The target is a bacterial DUF5615 domain-containing protein, possibly just one domain of it.

Target sequence (residues named without a prefix): MNANSTFKFIIDVGVGRSVEEWLKSQEFTVVAIGSINPEMKDSDIIQLANMKDAIIITMDKDFGELVFREKNTHKGILLLR

Starting antibody Fv (heavy chain H: and light chain L:, each numbered sequentially): VH: QVQLVQSGAEVKKPGSSVKVSCKASGGTSGTHYYSWVRQAPGQGLEWMGWIISALDYANYAQKFQGRVIITADESSNTAYMELNSLKSEDTAVYYCAKSSYVHIISGGPSRRELENIWGQGTMVTVSS VL: DIVLTQTPLSLPVSLGDQASISCRSSQSLLDRDGRASLHWYLQKPGQSPKLLIYKNSIRYSGVPDRFSGSGSGTDFTLKISRVEAEDLGVYFCSQFNPGQPQTFGAGTKLELK

Folding the sequences together gives this model.
Amino acid sequence: MNANSTFKFIIDVGVGRSVEEWLKSQEFTVVAIGSINPEMKDSDIIQLANMKDAIIITMDKDFGELVFREKNTHKGILLLR
Amino acid sequence: QVQLVQSGAEVKKPGSSVKVSCKASGGTSGTHYYSWVRQAPGQGLEWMGWIISALDYANYAQKFQGRVIITADESSNTAYMELNSLKSEDTAVYYCAKSSYVHIISGGPSRRELENIWGQGTMVTVSS
Amino acid sequence: DIVLTQTPLSLPVSLGDQASISCRSSQSLLDRDGRASLHWYLQKPGQSPKLLIYKNSIRYSGVPDRFSGSGSGTDFTLKISRVEAEDLGVYFCSQFNPGQPQTFGAGTKLELK
Repeated sequence: MNANSTFKFIIDVGVGRSVEEWLKSQEFTVVAIGSINPEMKDSDIIQLANMKDAIIITMDKDFGELVFREKNTHKGILLLR
Repeated sequence: QVQLVQSGAEVKKPGSSVKVSCKASGGTSGTHYYSWVRQAPGQGLEWMGWIISALDYANYAQKFQGRVIITADESSNTAYMELNSLKSEDTAVYYCAKSSYVHIISGGPSRRELENIWGQGTMVTVSS
Repeated sequence: DIVLTQTPLSLPVSLGDQASISCRSSQSLLDRDGRASLHWYLQKPGQSPKLLIYKNSIRYSGVPDRFSGSGSGTDFTLKISRVEAEDLGVYFCSQFNPGQPQTFGAGTKLELK
């Protein structure tokens, strides 16, 4: 572990590889959901993020608004445009 | 192109520990996970645990909780499974498997396909 | 844990037969797009398991089209349209989604009559 233990990121499907590579270049821990299960349910993504206190990054407005409305993540979500 | 090579067979006494390695050659960057699965002689497949190597996050089957430790070393592309307090019923072939959905760039719409590769297995015999 | 129940446990066949293997899940395995996280493996004698079908119905690279998978969120079937000698071995269904324990069915041995 411990490239950079300050922040961990879980990147939802649809977030570009340039974001993933930039985060890796900053030595953050980064997990791409699309590499694990591209059809992973939102609830499973949230559960994984909470197990490791990771920040979710997504391009999906509906997912972002759901998380914001329900406040069901430990570290929240970044919605990219 | 990616191959998984596991460490060699081991003979162990009851009460001891074993650590099996699983090295990925021709490795790739990106998110992936390793599963560890064992098979006792003449029996089915029994999942022991998995690890998402980038998170150093392992999840274990309840049966092995407290006896198994799964780790990964990204710098060497190697996963490890350590099983402690060995008993005769732990005699089995131990497999690792590496999985990732890989982005397919050529032709058509963007899609991902599963890459799933198994090691050759490591026989662990526990006997007095 | 999600329990997978395979039937039959042994399936004697003649070469050229159609074969059908069932896997029933104790819980729905449906993902976001309506596909299921249910996978099929073949283990030939003396070999490691190899993936045949993933996400219920997607053939793994290099798997012949005589293999097909179908099913709902809890009931799944693997079919082999014409059994060949290279198809003999033990078939396992499996479910996997990170964050949950993976499980396997008990296996179905496809063998000659």

Nothing here has been measured: all structures and all effects on binding are computed predictions.

## Mutant 1: the two CDR3 loops

With H:Arg112Tyr, L:Pro98Phe and L:Gly99Phe, the design ranks higher than the starting antibody and becomes the incumbent, the best design so far. H:Tyr112 gives up the arginine's hydrogen bond to the Gly34 backbone, but still lies against Gly34 and Pro38 and now reaches Val13. L:Phe98 covers Ile36 and Met40 as the proline did, while L:Phe99 meets Asp44. Added aromatic surface plausibly outweighs the polar contacts lost here and in CDR-L1, though no single change can take the credit.

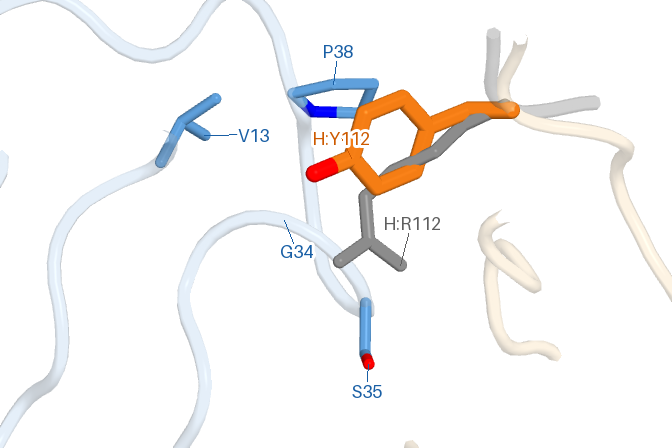
H:Arg112Tyr beside Val13, Gly34, Ser35 and Pro38, with the old side chain gray, the new one orange and target residues blue. Throughout, dashed lines are the polar contacts of just the one model drawn; the description keeps to bonds found in a majority of the models.

## Mutant 2: a charge in CDR-L1

L:Asp33Asn ranks about level with the incumbent and is not kept. The aspartate sits against Glu39, an acid beside an acid, whereas the neutral amide only grazes it. Neighbouring L:Asp31 and L:Arg32 gain hydrogen bonds to the target's loop at Asn37 to Glu39. The contacts do not explain why this brings no benefit.

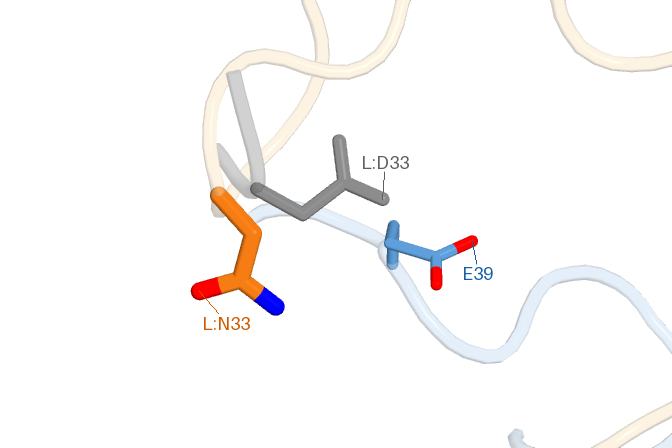
L:Asp33Asn near Glu39, with the old binder overlaid on the new pose.

## Mutant 3: three loops at once

Combining H:Thr31Asp, L:Arg32Pro and L:Asn97His makes the modelled interface deteriorate sharply. No reliable placement of the antibody emerges, so only the old contacts can guide us. H:Thr31, in CDR-H1, nestles among Val31, Ala32, Ser35 and Ile36 and hydrogen-bonds to the Ala32 backbone, a setting likely to suit a charge poorly. L:Arg32 contacts Glu39 and the Met40 backbone, while L:Asn97 has no consistent partner.

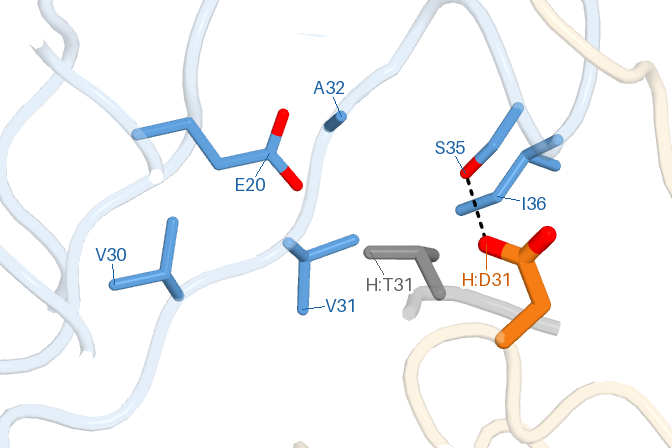
H:Thr31Asp with Glu20, Val30, Val31, Ala32, Ser35 and Ile36.

## Mutant 4: tyrosines and an arginine

The set H:Thr31Tyr, L:Arg32Tyr and L:Phe99Arg ranks far lower than the incumbent. H:Tyr31 retains only Ser35 from the threonine's niche, suggesting that the ring is too bulky for it. L:Tyr32 stays against Glu39 but loses the bond to the Met40 backbone, and L:Arg99 lies by Lys41, a like charge, instead of Asp44. Any of these could contribute.

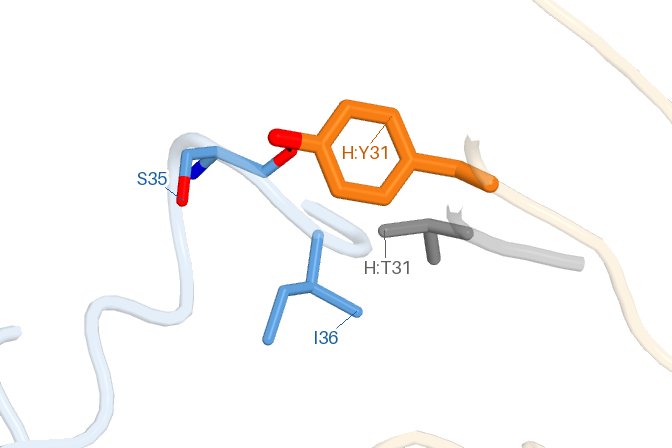
H:Thr31Tyr near Ser35 and Ile36, with the old binder overlaid on the new pose.

## Mutant 5: the edges of the interface

H:Ser53Pro, H:Ser100Gln and L:Arg35Asn together outperform the incumbent in silico, and all are carried forward. In CDR-L1, L:Asn35 rests against Glu39 and hydrogen-bonds to it, where the arginine had no lasting contact. Position H:53 stays clear of the target, and H:100 still just brushes Ser35. The new bond is the most visible explanation, but the heavy-chain changes might also help by shaping their loops.

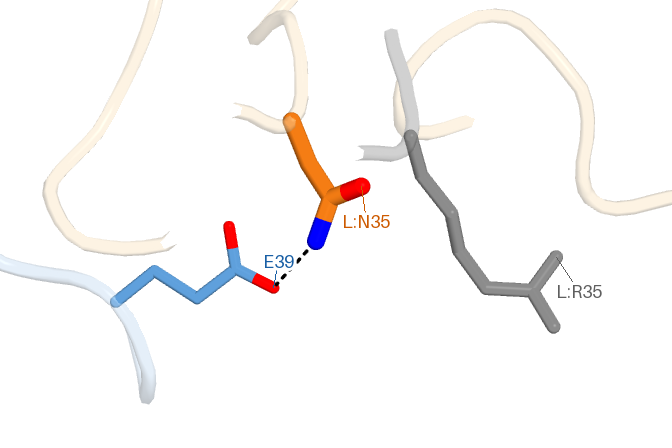
L:Arg35Asn beside Glu39.

## Mutant 6: proline in CDR-L1

On its own, L:Arg32Pro ranks much worse than the incumbent. The arginine's salt bridge to Asp42 gives way to simple contact with Lys41, and L:Phe98 loses Met40. Proline removes both the positive charge and the backbone NH, and it restricts the loop's shape. This change alone might therefore account for the result of mutant 3.

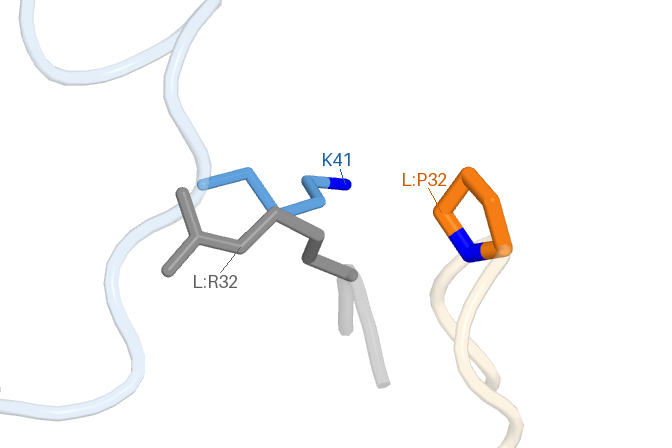
L:Arg32Pro near Lys41, with the old binder overlaid on the new pose.

## Mutant 7: lysine in CDR-L1

L:Arg32Lys leaves the ranking essentially unchanged, so arginine stays. The lysine only skims Met40, Lys41 and Asp42, without the salt bridge. L:Asn35 loses its bond to Glu39, while L:Phe99 gains contact with Met40. Comparison with proline suggests that a flexible, positive side chain near this acidic loop matters more than one particular ion pair.

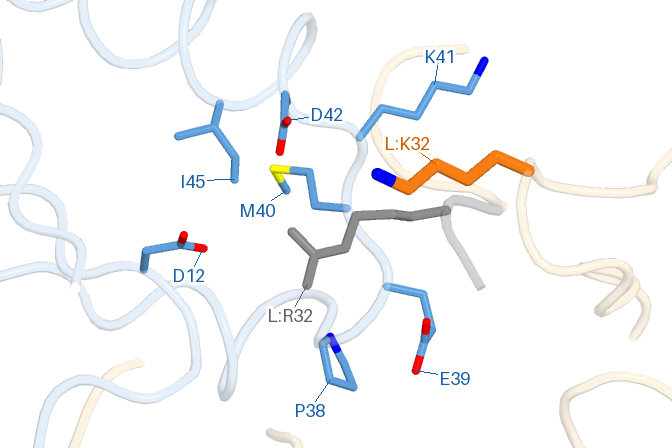
L:Arg32Lys with Asp12, Ile45 and the stretch from Pro38 to Asp42.

## Mutant 8: an aliphatic residue in CDR-H1

The modelled interface improves with H:Tyr33Ile, which joins the incumbent. Old and new side chains both press against Ile36, and L:Asp31 regains its hydrogen bond to Asn37. A compact, branched hydrocarbon may fit Ile36 more comfortably than a phenol does, although the contacts alone reveal little difference.

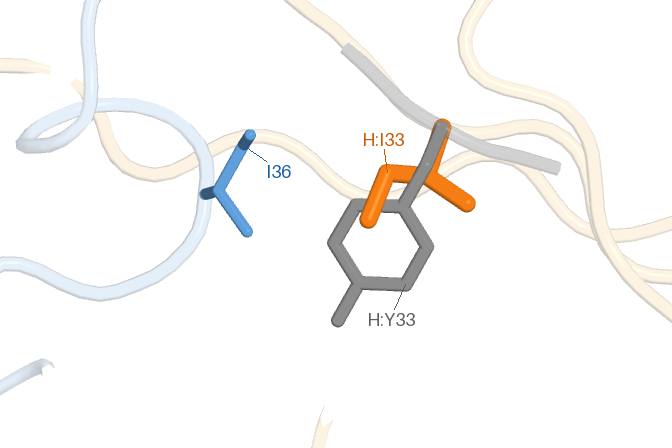
H:Tyr33Ile against Ile36.

## Mutant 9: heavy-chain hydrophobic residues

Adding H:Ile52Leu and H:Tyr112Trp yields a design that ranks better and takes over as incumbent. In CDR-H2, the isoleucine only grazes Ile36, but leucine, which branches farther from the backbone, settles against both Val31 and Ile36. H:Trp112 offers a broader ring to the same Val13, Gly34 and Pro38. Fuller nonpolar packing is a reasonable inference, from either change or both.

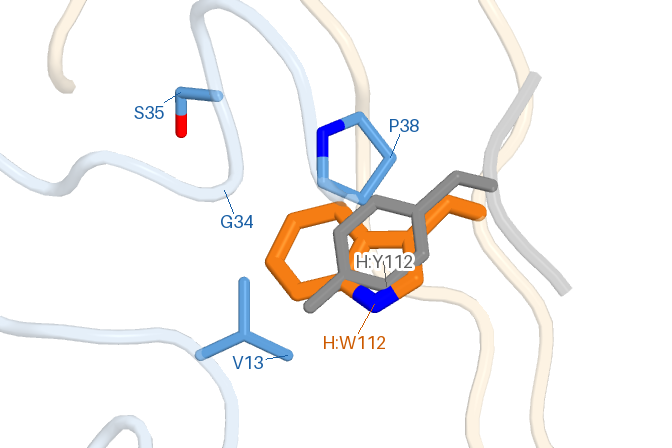
H:Tyr112Trp with Val13, Gly34, Ser35 and Pro38.

## Mutant 10: arginine in CDR-H3

H:Tyr101Arg underperforms badly in silico, and the complex can no longer be modelled with confidence. The tyrosine lies along Ser35, Ile36, Asn37 and Pro38, where a target helix runs into a loop, and its backbone hydrogen-bonds to that of Ser35. A flexible, charged chain is probably a poor substitute for a flat ring on this uncharged stretch.

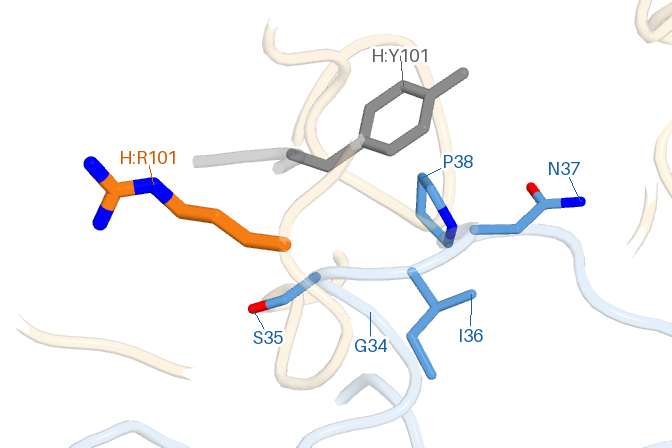
H:Tyr101Arg overlaid on the earlier design's pose, beside Gly34 to Pro38.

## Mutant 11: a glycine in CDR-L1

L:Gly34Ile ranks neither higher nor lower to any clear degree, and the glycine remains. A glancing contact with Glu39 becomes a glancing contact with Lys41, so the added bulk finds little to cover. L:Asp31 and L:Arg32 lose some contacts with the target's loop, apparently at little cost.

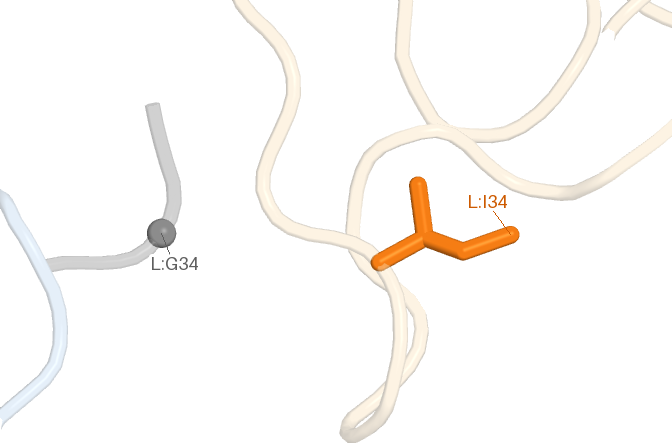
L:Gly34Ile with the old binder overlaid on the new pose and no target residue near enough to draw.

## Mutant 12: CDR-H2 with CDR-L1

Pairing H:Leu52Phe with L:Arg32Ala ranks far below the incumbent and leaves the docking uncertain. In the incumbent, L:Arg32 forms salt bridges with Asp12 and Asp42 and hydrogen-bonds to the backbone of Pro38 and Glu39. Alanine cannot supply those side-chain interactions. Phenylalanine may also crowd Val31 and Ile36, but the two effects cannot be separated.

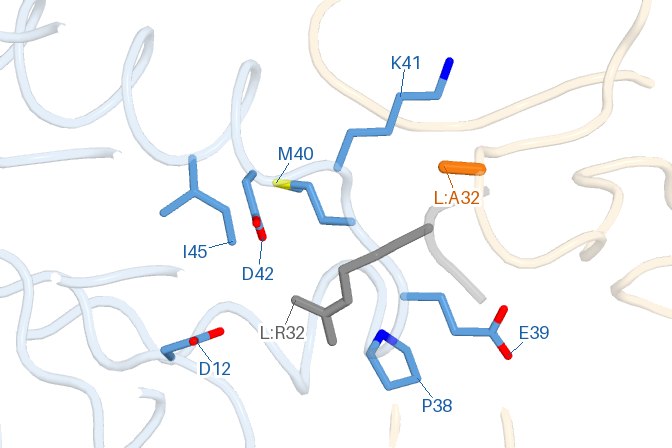
L:Arg32Ala overlaid on the earlier design's pose, with Asp12, Ile45 and Pro38 to Asp42.

## Mutant 13: histidine in CDR-H3

With H:Tyr101His, the modelled interface deteriorates severely. Histidine preserves the backbone bond to Ser35, still touches Ser35 and Pro38, and even adds a hydrogen bond to the Ile36 backbone. However, it no longer packs against Ile36 or Asn37, and H:Ile33 loses Ile36 too. Taken with the arginine result, this suggests that the site needs broad aromatic coverage, which an extra hydrogen bond does not replace.

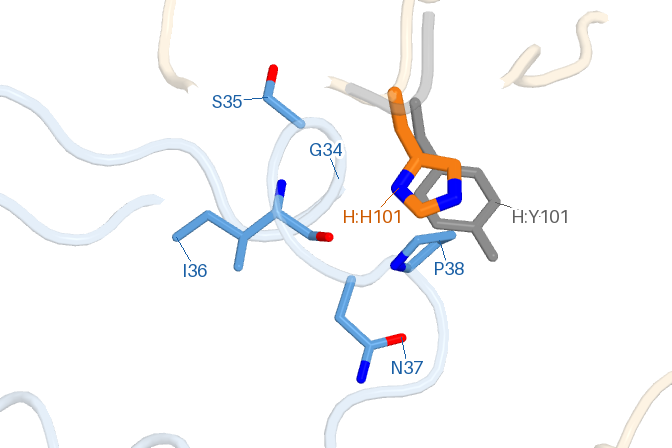
H:Tyr101His beside Gly34, Ser35, Ile36, Asn37 and Pro38.

## Mutant 14: lysine with altered CDR-L3 rings

The combination of L:Arg32Lys, L:Phe96Tyr and L:Phe99Trp ranks lower than the incumbent. L:Lys32 lies along Glu39 to Lys41 and bonds to the Met40 backbone, but the salt bridges disappear, as do the bonds from L:Asp31 and L:Lys55 to Asn37. L:Tyr96 scarcely reaches Ile36. L:Trp99 keeps the phenylalanine's contacts and adds a hydrogen bond to Asp44. The weakened polar network may be responsible, yet lysine alone was neutral in an earlier background, so blame is uncertain.

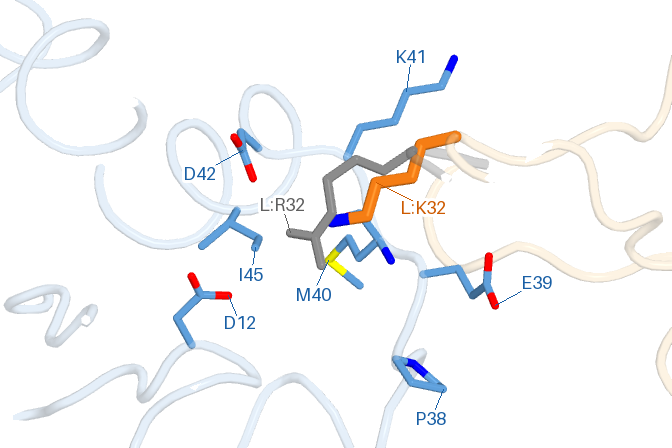
L:Arg32Lys among Asp12, Pro38, Glu39, Met40, Lys41, Asp42 and Ile45.

## Mutant 15: CDR-H1 with CDR-H2

H:Gly30Phe, H:Ile33Val and H:Leu55Pro together rank much worse, with no dependable binding geometry. In the incumbent, H:Leu55 spans Val31 on a strand and Leu48 and Lys52 on a helix, H:Ile33 covers Ile36, and H:Gly30 passes lightly by Glu20 and Lys24. Shortening the hydrophobic side chains could weaken packing, while removing glycine or adding proline could distort the loops.

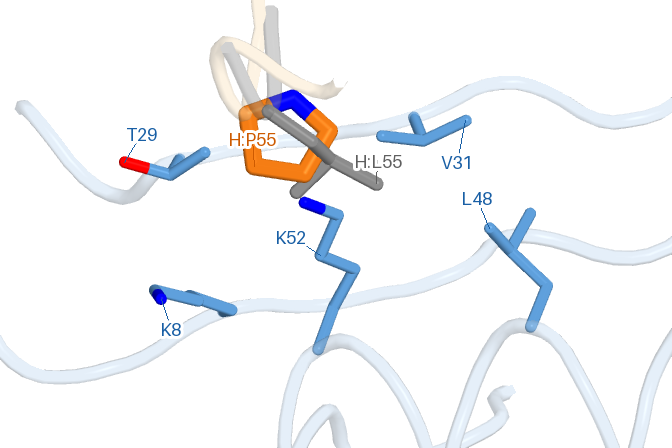
H:Leu55Pro with Lys8, Thr29, Val31, Leu48 and Lys52.

## Mutant 16: lysine in CDR-L3

L:Phe98Lys underperforms the incumbent in silico by a wide margin. The phenylalanine sits on a hydrophobic patch formed by Ile36, Met40 and Leu48, whereas lysine leaves it and merely brushes Pro38. The antibody shifts, separating L:Arg32 from Asp42 and L:Phe99 from Asp44 and Gln47. Burying a charge on that patch is presumably too costly, and the disruption spreads beyond the changed residue.

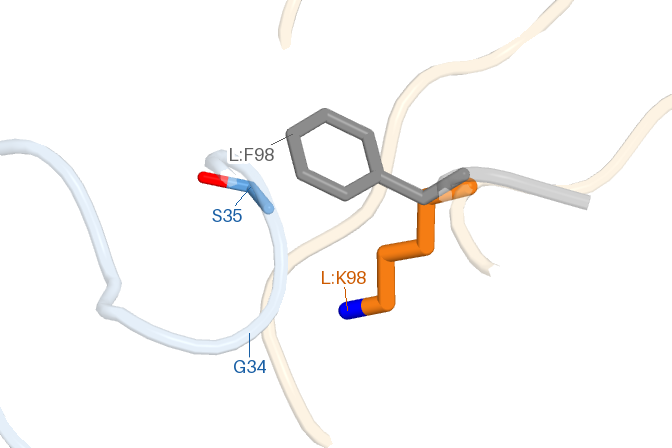
L:Phe98Lys near Gly34 and Ser35, with the old binder overlaid on the new pose.

## Mutant 17: an acid and an alanine in CDR-L3

The design carrying L:Asn97Glu and L:Phe99Ala ranks worse. L:Phe99 stretches along the helix face of Asp44, Gln47, Leu48 and Met51, of which alanine reaches only Asp44. L:Glu97 loses the asparagine's faint contact with Asp44, perhaps through repulsion, and L:Asp31 loses its bond to Asn37. Reduced helix coverage is a likely cause, though it is not tested alone.

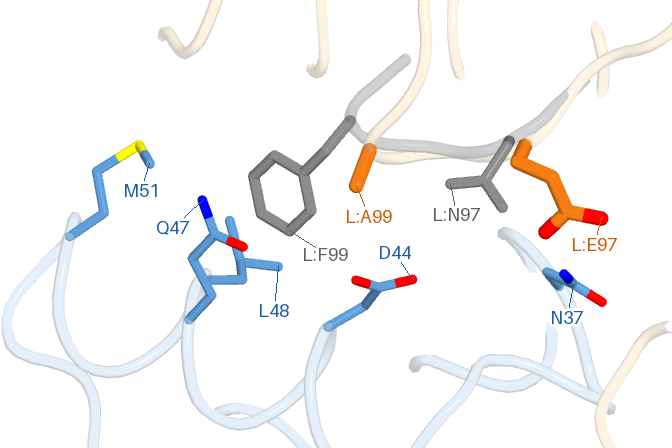
L:Phe99Ala and L:Asn97Glu with Asn37, Asp44, Gln47, Leu48 and Met51.

## Mutant 18: CDR-H3 with CDR-L1

After H:Tyr101Thr and L:Arg32Tyr, the modelled interface deteriorates greatly and no trustworthy pose is found. Threonine is probably too small to cover Ser35 to Pro38, and tyrosine cannot form salt bridges with Asp12 and Asp42. Both readings agree with earlier mutants, but their shares of the loss are unknown.

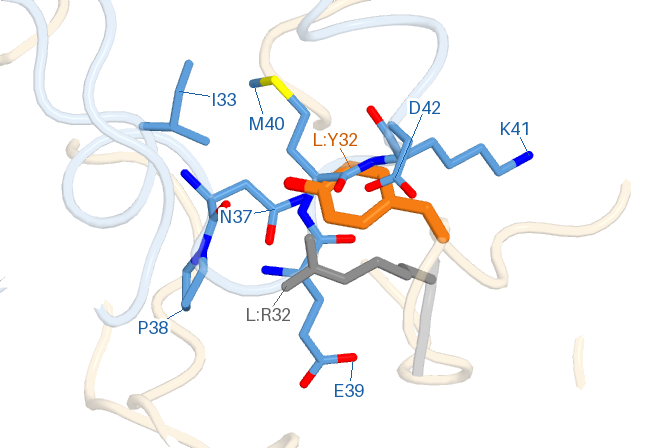
L:Arg32Tyr overlaid on the earlier design's pose, with Ile33 and Asn37 to Asp42.

## What the target wants

The best design is mutant 9, which ranks far higher than the start and has a confidently predicted interface. It carries H:Tyr33Ile, H:Ile52Leu, H:Ser53Pro, H:Ser100Gln, H:Arg112Trp, L:Arg35Asn, L:Pro98Phe and L:Gly99Phe.

Final sequence: VH: QVQLVQSGAEVKKPGSSVKVSCKASGGTSGTHIYSWVRQAPGQGLEWMGWILPALDYANYAQKFQGRVIITADESSNTAYMELNSLKSEDTAVYYCAKSQYVHIISGGPSRWELENIWGQGTMVTVSS VL: DIVLTQTPLSLPVSLGDQASISCRSSQSLLDRDGNASLHWYLQKPGQSPKLLIYKNSIRYSGVPDRFSGSGSGTDFTLKISRVEAEDLGVYFCSQFNFFQPQTFGAGTKLELK

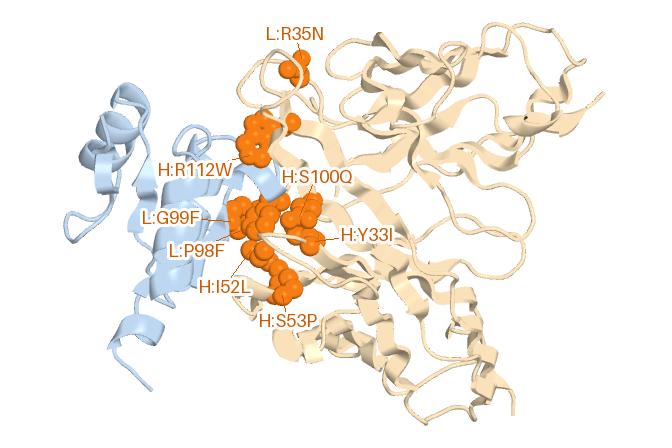
The whole final complex, with the target pale blue, the binder pale orange and side chains that differ from the start as orange spheres.

The predictions favor a binder that surrounds Ile36 with nonpolar surface. The clearest evidence, from single changes, supports tyrosine at H:101 along Ser35 to Pro38, phenylalanine at L:98 over Ile36, Met40 and Leu48, and isoleucine at H:33. Evidence from combined changes supports leucines at H:52 and H:55 near Val31, a small threonine at H:31 by the Ala32 backbone, and large rings at H:112 over Val13 and Pro38 and at L:99 along the Asp44 to Met51 helix.

At the acidic edge, the predictions favor a flexible positive residue at L:32, with arginine able to bridge Asp12 and Asp42 and lysine tolerated in one background. Asparagine at L:35 supplies a partner for Glu39, while the changes tried at L:33 and L:34 make little difference.

For predicted binding, avoid positive charge at H:101 or L:98, smaller side chains in place of the central aromatic rings, and proline or other uncharged residues at L:32. An added hydrogen bond is unlikely to repay the loss of packing around Ile36.